The target is the NTF2-related export protein from Mytilus.

Target sequence: MTSSLSNTELSTKVDQAAEAGEQFSKLYYETTDKKRHLLQKLYLDSATVVWNGNAVKGLEEIIKFYDTIPTSEHNLDSLDCQPLTDQISGGQMTICVKTLGTVKYDKAKPKIFHQNFILTSVNNVWKIVSDSFRFQE

Starting binder sequence: MIIVEVLTEDGFVRIGEASDPEEAARIVRRFAEREGDDFILLLRLEGDPAPAEAVPAPPPGRMEEVIARAVERLARRARRRRRR

Predicted starting complex, target first:
Amino acid sequence: MTSSLSNTELSTKVDQAAEAGEQFSKLYYETTDKKRHLLQKLYLDSATVVWNGNAVKGLEEIIKFYDTIPTSEHNLDSLDCQPLTDQISGGQMTICVKTLGTVKYDKAKPKIFHQNFILTSVNNVWKIVSDSFRFQE
Amino acid sequence: MIIVEVLTEDGFVRIGEASDPEEAARIVRRFAEREGDDFILLLRLEGDPAPAEAVPAPPPGRMEEVIARAVERLARRARRRRRR
């Protein structure tokens, strides 16, 4: 039986997750749009991606997959973050980050997307455990 | 103190600390002269929980402007977030 966090402890964890999610999201989309070859540094070797229903497992396959995606320009509309409390014990913090926005590929019309990340902290750097992307519509 | 970090092919690397945006620009310019422009610049304020500003490697002609604006955004967001 695990004890629940106090209200102050939970509020602190929520604030930490919100700050981490905002920082990560800015980094992720700047990297994706401007320096995509660096994107691999944001994923764990064992990460998984589900892109619009297509599953991709492992860093090597994730790199290959993103090489097929055209140059993008993302604009975020909203962001929600929360800690995953069951993963906090043992020294690694895990958070969930959900983004909603628009993405434009080359000269095409912007598409609405939502994306969900499970992140963990490794040596004070947030890395992607799981990434789920979907066009809205 | 402005903490200056970069994301490169080697991962995340701290390349210096600066007391003002002009010093930060000098650090970034020196780094870019050695290593090229293949990085994402990260700027944060030491001791401040505000998230880092992430921007593509600034062009040499706009280095000071880009960095000063990023530091201003950090300070502004930190002030708004800091409520008692």

All structures here are computed, and every statement about binding is a prediction drawn from a modeled interface rather than a measurement.

The first mutant swaps binder Ile40 to Arg and Arg81 to Lys. Ile40, on the third strand, packs against target Leu27 and Lys35, while Arg81, on the second helix, forms a salt bridge with target Glu19. The pair is predicted to underperform the starting design, and no reliable bound arrangement emerges. A positive charge beside a leucine and a lysine is a plausible cause, although the Lys81 swap may contribute.

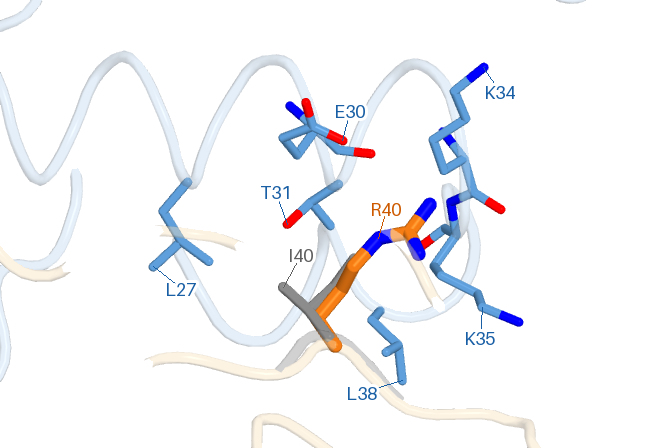
Binder Ile40 to Arg near target Leu27, Lys35 and Leu38, with the old side chain gray, the new one orange and target residues blue. In every panel, a dashed line is a polar contact in that particular model; some don't hold up in repeat predictions, and the text doesn't count them.

The next mutant changes binder Glu53 to Leu and Arg77 to Tyr. Glu53, on the fourth strand, pairs with target Lys26, and helical Arg77 has no lasting contact. In a word, the prediction is worse. The model cannot place this binder with confidence. Leucine cannot form the salt bridge, which may matter, but its effect is not separable from that of the tyrosine.

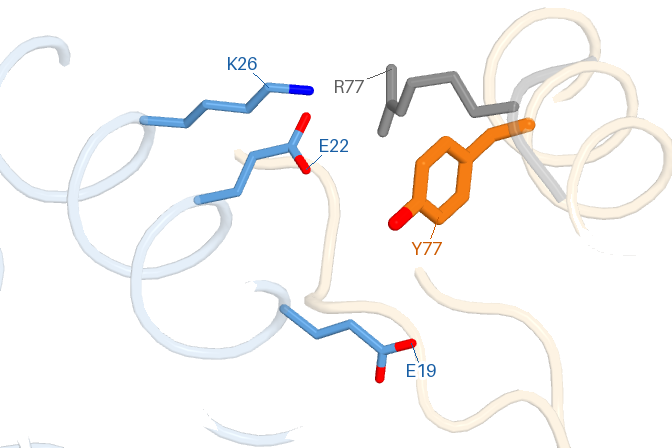
Binder Arg77 to Tyr, with target Glu19, Glu22 and Lys26.

Binder Gly11 to Ala is combined with Ile40 to Pro. Gly11, on the second strand, only grazes target Lys41, whereas Ile40 rests on target Leu27 and Lys35. With these swaps, the complex is predicted to form less readily, and its geometry is uncertain. Proline lacks the backbone amide hydrogen used in strand pairing, and alanine restricts a backbone that glycine leaves flexible, so either could distort the sheet.

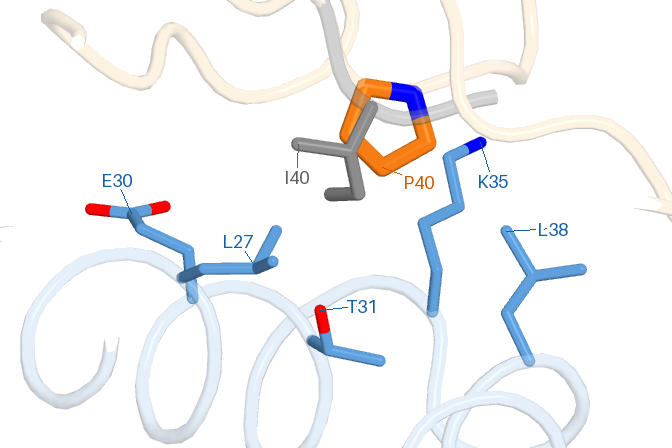
Binder Ile40 to Pro, with target Leu27, Thr31, Lys35 and Leu38.

On the first strand, binder Leu7 goes to Phe and Thr8 to Tyr. Leu7 packs against target Leu38 and Lys41, which Thr8 only brushes. This set is expected to underperform the best design so far, still the starting sequence. No dependable docking is found, perhaps because adjacent aromatic rings are too bulky for this part of the interface.

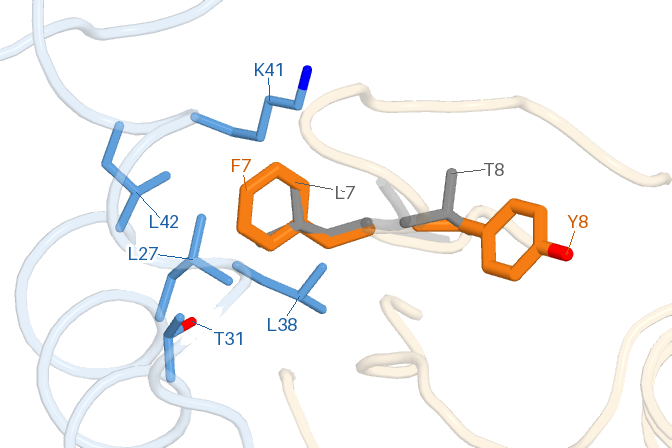
Binder Leu7 to Phe and Thr8 to Tyr, with target Leu38, Lys41 and Leu42.

A single swap takes binder Pro56 to Leu on the fourth strand, where the proline lies against target Lys34. The predicted result is far better, and Leu56 is carried forward. The leucine packs against target Glu30 and Lys35. Elsewhere, binder Asp37 gains a salt bridge with target Lys35, Ile40 reaches target Leu42 and Pro51 meets target Asn124, while Phe12 leaves target Val125. Leucine probably covers the nonpolar stems of the charged side chains better than proline does, and the distant changes suggest that the whole binder settles differently.

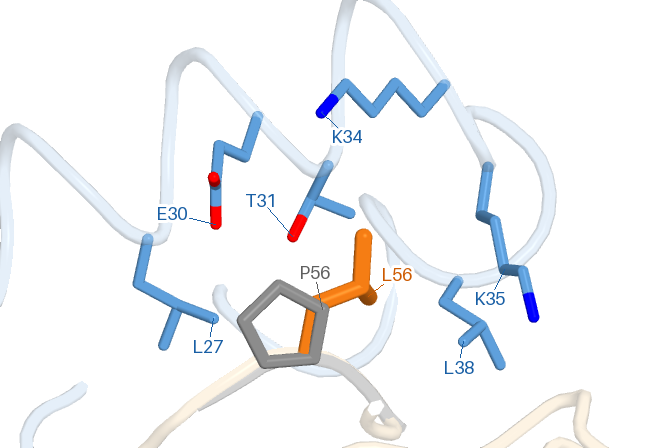
Binder Pro56 to Leu, with target Glu30, Lys34 and Lys35.

Two loop residues change next, binder Glu9 to Asp and Asp38 to Ile. Glu9 packs on target His37 and hydrogen-bonds through its backbone to target Lys41. Asp38 forms a salt bridge with target Lys35 and both packs on and hydrogen-bonds to His37. The complex is predicted to form far less readily, with no trustworthy placement of the binder. Isoleucine cannot supply the polar bonds of Asp38, and the shorter Asp9 may reach His37 less well.

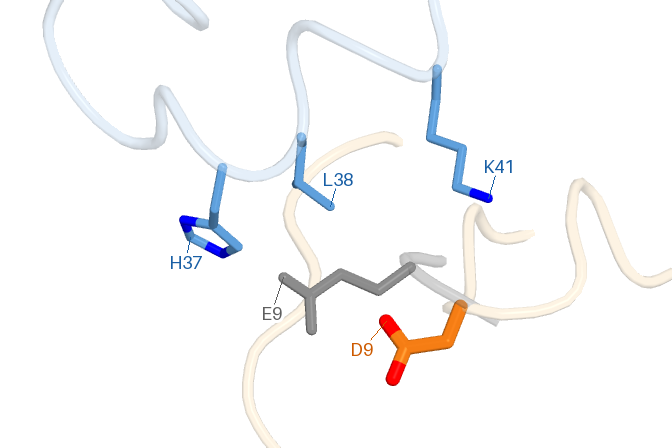
Binder Glu9 to Asp, with target His37, Leu38 and Lys41.

The following mutant swaps binder Phe39 to Trp and Ile40 to Leu. Phe39, in a loop, has only slight contact with target Leu38, while Ile40 now packs against target Leu27, Leu38 and Leu42. The mutant is predicted to fall far short of the best design so far, and its binding mode is unresolved. Leucine keeps the hydrophobic character, so the branching of isoleucine may matter, or the larger tryptophan may disturb the neighboring loop.

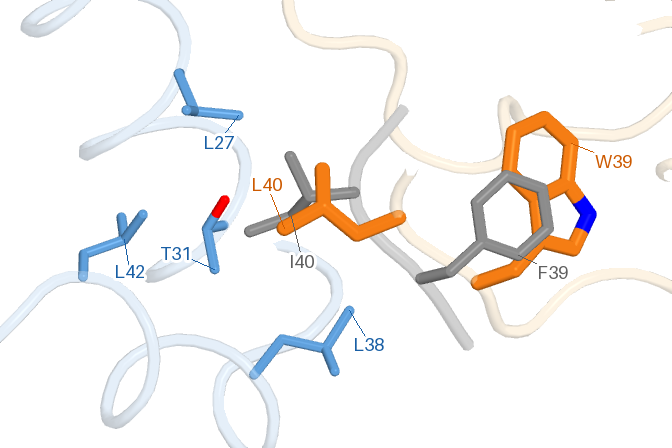
Binder Phe39 to Trp and Ile40 to Leu, with target Leu27, Leu38 and Leu42.

Binder Ala52 to Tyr is paired with Leu56 to Met. Ala52, in a loop, shares a backbone hydrogen bond with target Asn124, and Leu56 lies on target Glu30 and Lys35. In short, the prediction is much worse. Met56 keeps the same partners, but Tyr52 packs on target Leu27 and gives up the backbone bond. The contacts that Asp37, Ile40 and Pro51 gained with Leu56 disappear, and several from the starting design return, including binder Arg81 with target Glu19. The binder appears to slip back toward its original position, possibly pushed by the tyrosine.

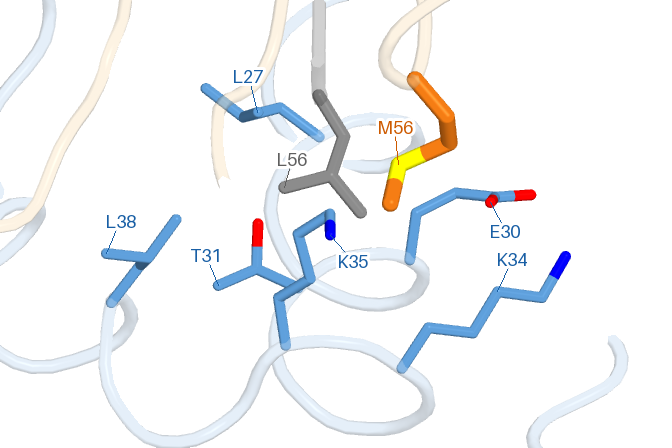
Binder Leu56 to Met, with target Glu30, Lys34 and Lys35.

The next swaps are binder Val13 to Phe and Glu53 to Gln. Val13, on the second strand, has no persistent contact, and Glu53 by now only skims target Gln23. The complex is predicted to form more readily, and both swaps are kept. Phe13 also stays off the target, and Gln53 lightly touches target Glu19 and Gln23. Binder Arg73 gains packing on Gln23, while Ala54 loses its backbone bond to that residue. Removing a negative charge near Glu19 may help, but the contacts do not clearly explain the gain.

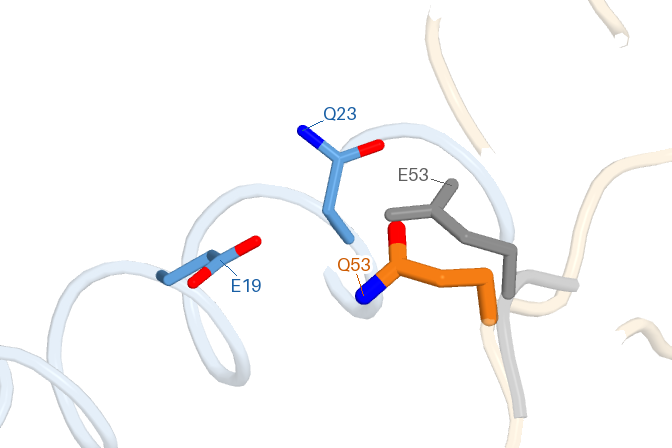
Binder Glu53 to Gln, with target Glu19 and Gln23.

Binder Ala54 then goes to His and Arg73 to Ser. Ala54, on the fourth strand, grazes target Gln23 and Leu27, and Arg73, on the second helix, packs on target Glu19 and Gln23. This pair is predicted to underperform the best design so far by a wide margin, without a credible bound structure. Histidine may crowd a space suited to alanine, and serine is probably too short to replace the arginine packing.

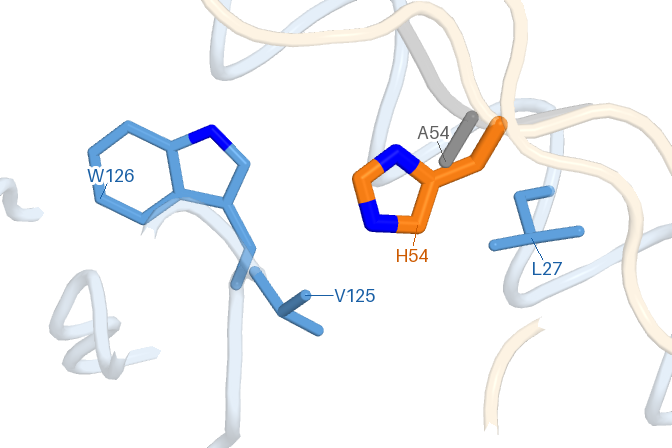
Binder Ala54 to His, with target Leu27, Val125 and Trp126.

Another mutant combines binder Ile40 to Arg with Arg73 to Ala. Ile40 sits on target Leu27, Leu38 and Leu42, and Arg73 on target Glu19 and Gln23. Put briefly, the prediction is far worse, and the model settles on no firm arrangement. Arg40 would bring a charge into a cluster of leucines, consistent with its earlier result, although the shortened side chain at 73 may share responsibility.

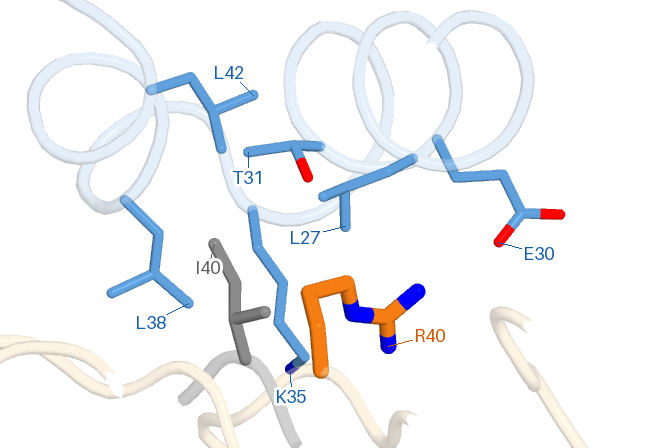
Binder Ile40 to Arg, with target Leu27, Leu38 and Leu42.

Binder Asp38 to Asn is tested with Arg73 to Phe. Asp38 engages target Lys35 and His37, while Arg73 lies along target Glu19 and Gln23. The complex is expected to form less readily. Asn38 retains the hydrogen bond and packing with His37 but loses the salt bridge to Lys35, and Phe73 keeps only the Glu19 contact. Each swap removes a charge near an opposite charge on the target, which likely weakens the attraction.

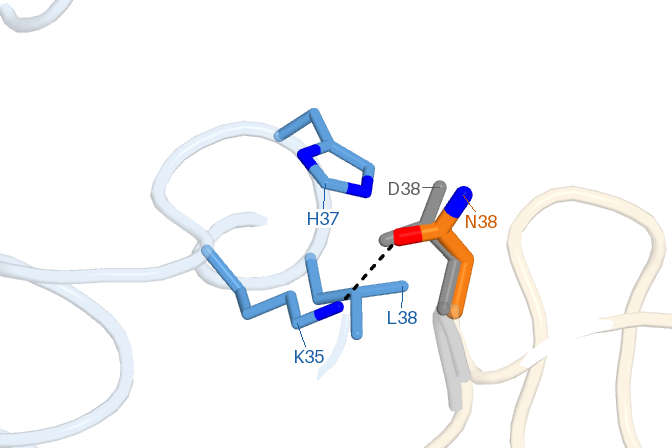
Binder Asp38 to Asn, with target Lys35, His37 and Leu38.

The same binder swap, Asp38 to Asn, is next paired with Arg77 to Lys. Asp38 again starts with its bonds to target Lys35 and His37, and Arg77 makes only glancing contact with target Gln16. The mutant is predicted to trail the best design so far by a large margin, and it cannot be confidently positioned. The missing charge at 38 probably contributes, but the contacts do not explain why this pairing fares worse than the previous one.

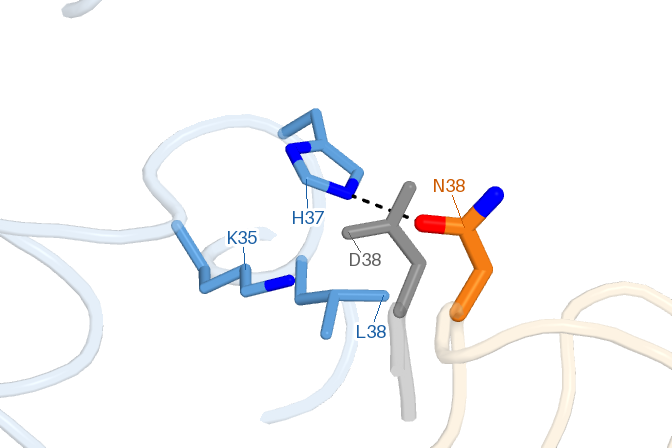
Binder Asp38 to Asn, with target Lys35, His37 and Leu38.

The next mutant changes binder Pro51 to Thr and Ala54 to Trp. Pro51, in a loop, packs against target Ser121, Asn124 and Trp126, and Ala54 lies just within reach of target Gln23 and Leu27. The predicted outcome is much worse, with no convincing complex. Threonine gives up the rigid ring that rests on Trp126, and tryptophan, like histidine before it, may be too large for position 54.

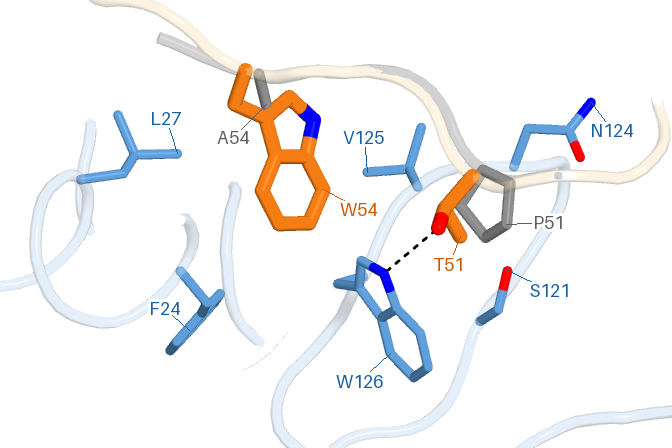
Binder Pro51 to Thr and Ala54 to Trp, with target Leu27, Ser121, Asn124 and Trp126.

Binder Asp37 to Glu is made alone, at a loop position that forms a salt bridge with target Lys35. With this swap, the complex is predicted to form less readily. Glu37 makes only marginal contact with the lysine. Because the charge is unchanged, the extra methylene probably carries the carboxylate out of position.

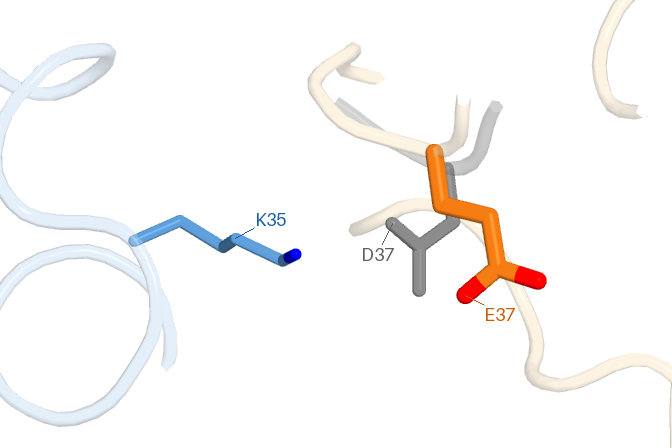
Binder Asp37 to Glu, with target Lys35.

Binder Pro49 goes to Leu and Arg84 to Tyr. Pro49, in a loop, brushes target Asn124, and the terminal Arg84 has no stable contact. The pair is predicted to greatly underperform the best design so far. Leu49 still only brushes Asn124, Tyr84 stays clear of the target, and binder Gln53 gains a hydrogen bond to target Gln23. These contacts do not account for the decline, though the loop may be floppier without proline.

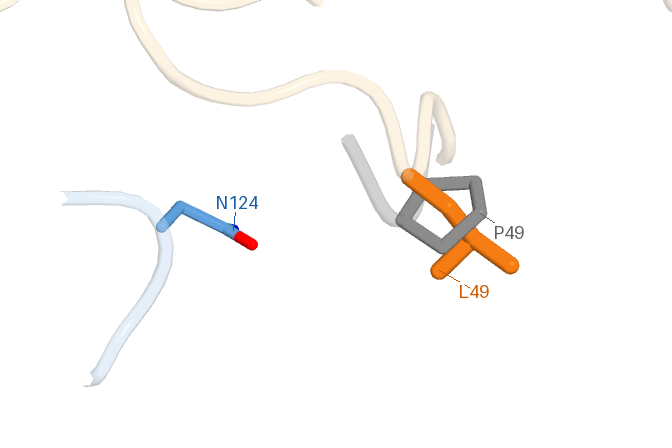
Binder Pro49 to Leu, with target Asn124.

The next swaps are binder Phe12 to Gln and Ala50 to Gly. Phe12, on the second strand, no longer holds a steady contact, and Ala50, in a loop, grazes target Asn124. In a word, the prediction is better, and both swaps are carried forward. Gln12 hydrogen-bonds to the backbone of target Asn123, and the Gly50 backbone bonds to Asn124. Binder Ala52 takes over packing on Asn124 from Pro51, and Ala54 regains its backbone bond to target Gln23 as Arg73 leaves it. A polar side chain and a more pliable backbone plausibly suit this asparagine-bearing target loop.

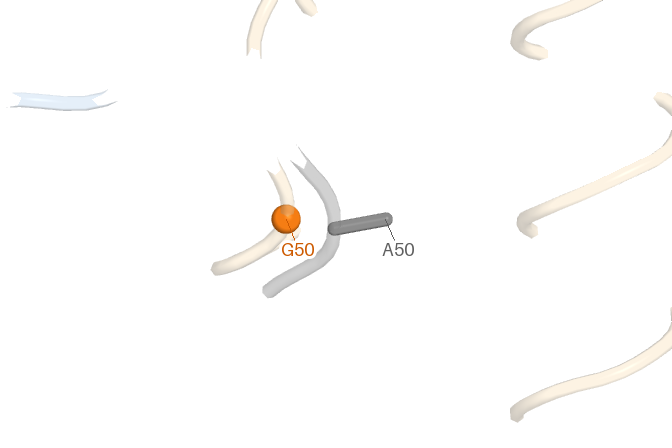
Binder Ala50 to Gly, with no target residue near enough to be drawn.

Binder Phe39 to Gln is combined with Arg80 to His. Phe39 lightly touches target Leu38, and Arg80, on the second helix, forms a salt bridge with target Glu19. The complex is predicted to form less readily. Gln39 remains at the margin of Leu38, His80 has no lasting contact, and binder Gly50 loses its bond to target Asn124. Histidine is shorter than arginine and mostly uncharged, so the lost salt bridge is a likely contributor.

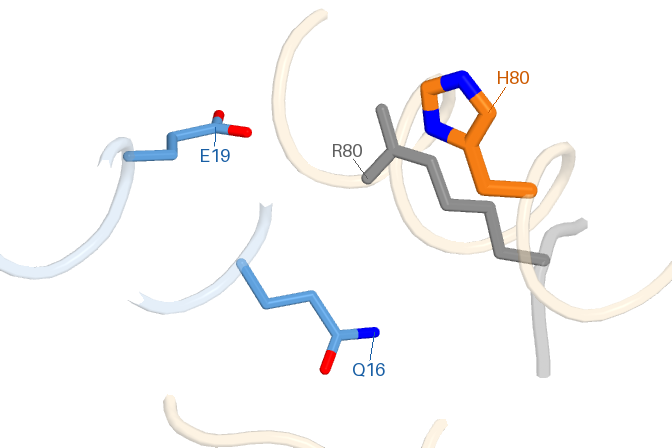
Binder Arg80 to His, with target Gln16 and Glu19.

A further mutant swaps binder Glu9 to Ala and returns Gln12 to Phe. Glu9 packs on target His37 and bonds through its backbone to target Lys41, while Gln12 bonds to the backbone of target Asn123. This set is predicted to underperform the best design so far. Ala9 keeps the backbone bond but loses His37, and Phe12 finds no steady partner. Binder Arg73 engages target Glu19 and Gln23 again, while Ala52 loses its packing on Asn124 and Ala54 its bond to Gln23. The result is consistent with a useful role for Gln12, although the Glu9 swap prevents a separate assignment.

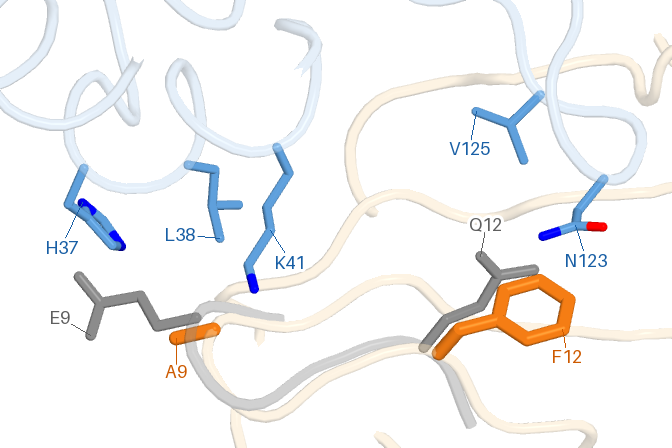
Binder Glu9 to Ala and Gln12 to Phe, with target His37, Lys41 and Asn123.

The best design overall carries Phe12 to Gln, Val13 to Phe, Ala50 to Gly, Glu53 to Gln and Pro56 to Leu. It is predicted to bind far better than the starting design, and its interface is modeled with confidence.

Final binder sequence: MIIVEVLTEDGQFRIGEASDPEEAARIVRRFAEREGDDFILLLRLEGDPGPAQAVLAPPPGRMEEVIARAVERLARRARRRRRR

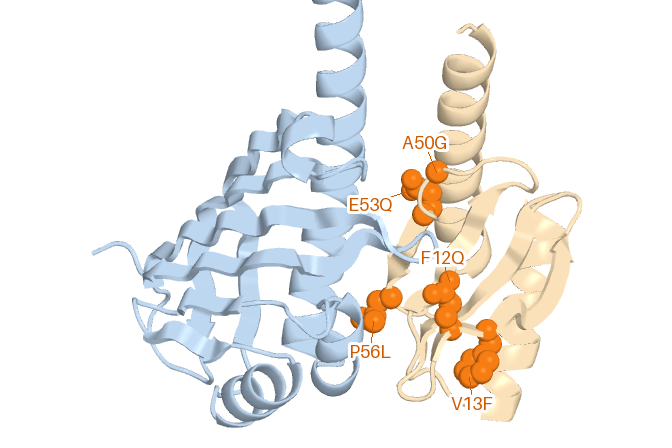
The final complex, with the target pale blue, the binder pale orange and side chains that differ from the start as orange spheres.

For this target, the predictions favor a hydrophobic center bordered by well-placed polar groups. Binder Ile40 covers target Leu27, Leu38 and Leu42, flanked by binder Leu7 on target Lys41 and binder Leu42 on target Val125. Leucine at binder position 56, against target Glu30 and Lys35, is the only gain traced to a single swap. Target Lys35 and His37 favor short acidic side chains at binder positions 37 and 38, with Glu9 also resting on His37. Target Glu19 favors long basic side chains, supplied by binder Arg76 and Arg80. Target Asn123 and Asn124 favor a hydrogen-bonding side chain at binder position 12 and a compact loop from Pro49 to Ala52, which bonds through its backbone and sets Pro51 on target Trp126.

The predictions disfavor lengthening binder Asp37. On the less direct evidence of paired swaps, they also disfavor replacing Ile40, removing the charge at 38 or 80, losing the prolines at 49 or 51, and placing bulky rings at 7, 8, 52 or 54.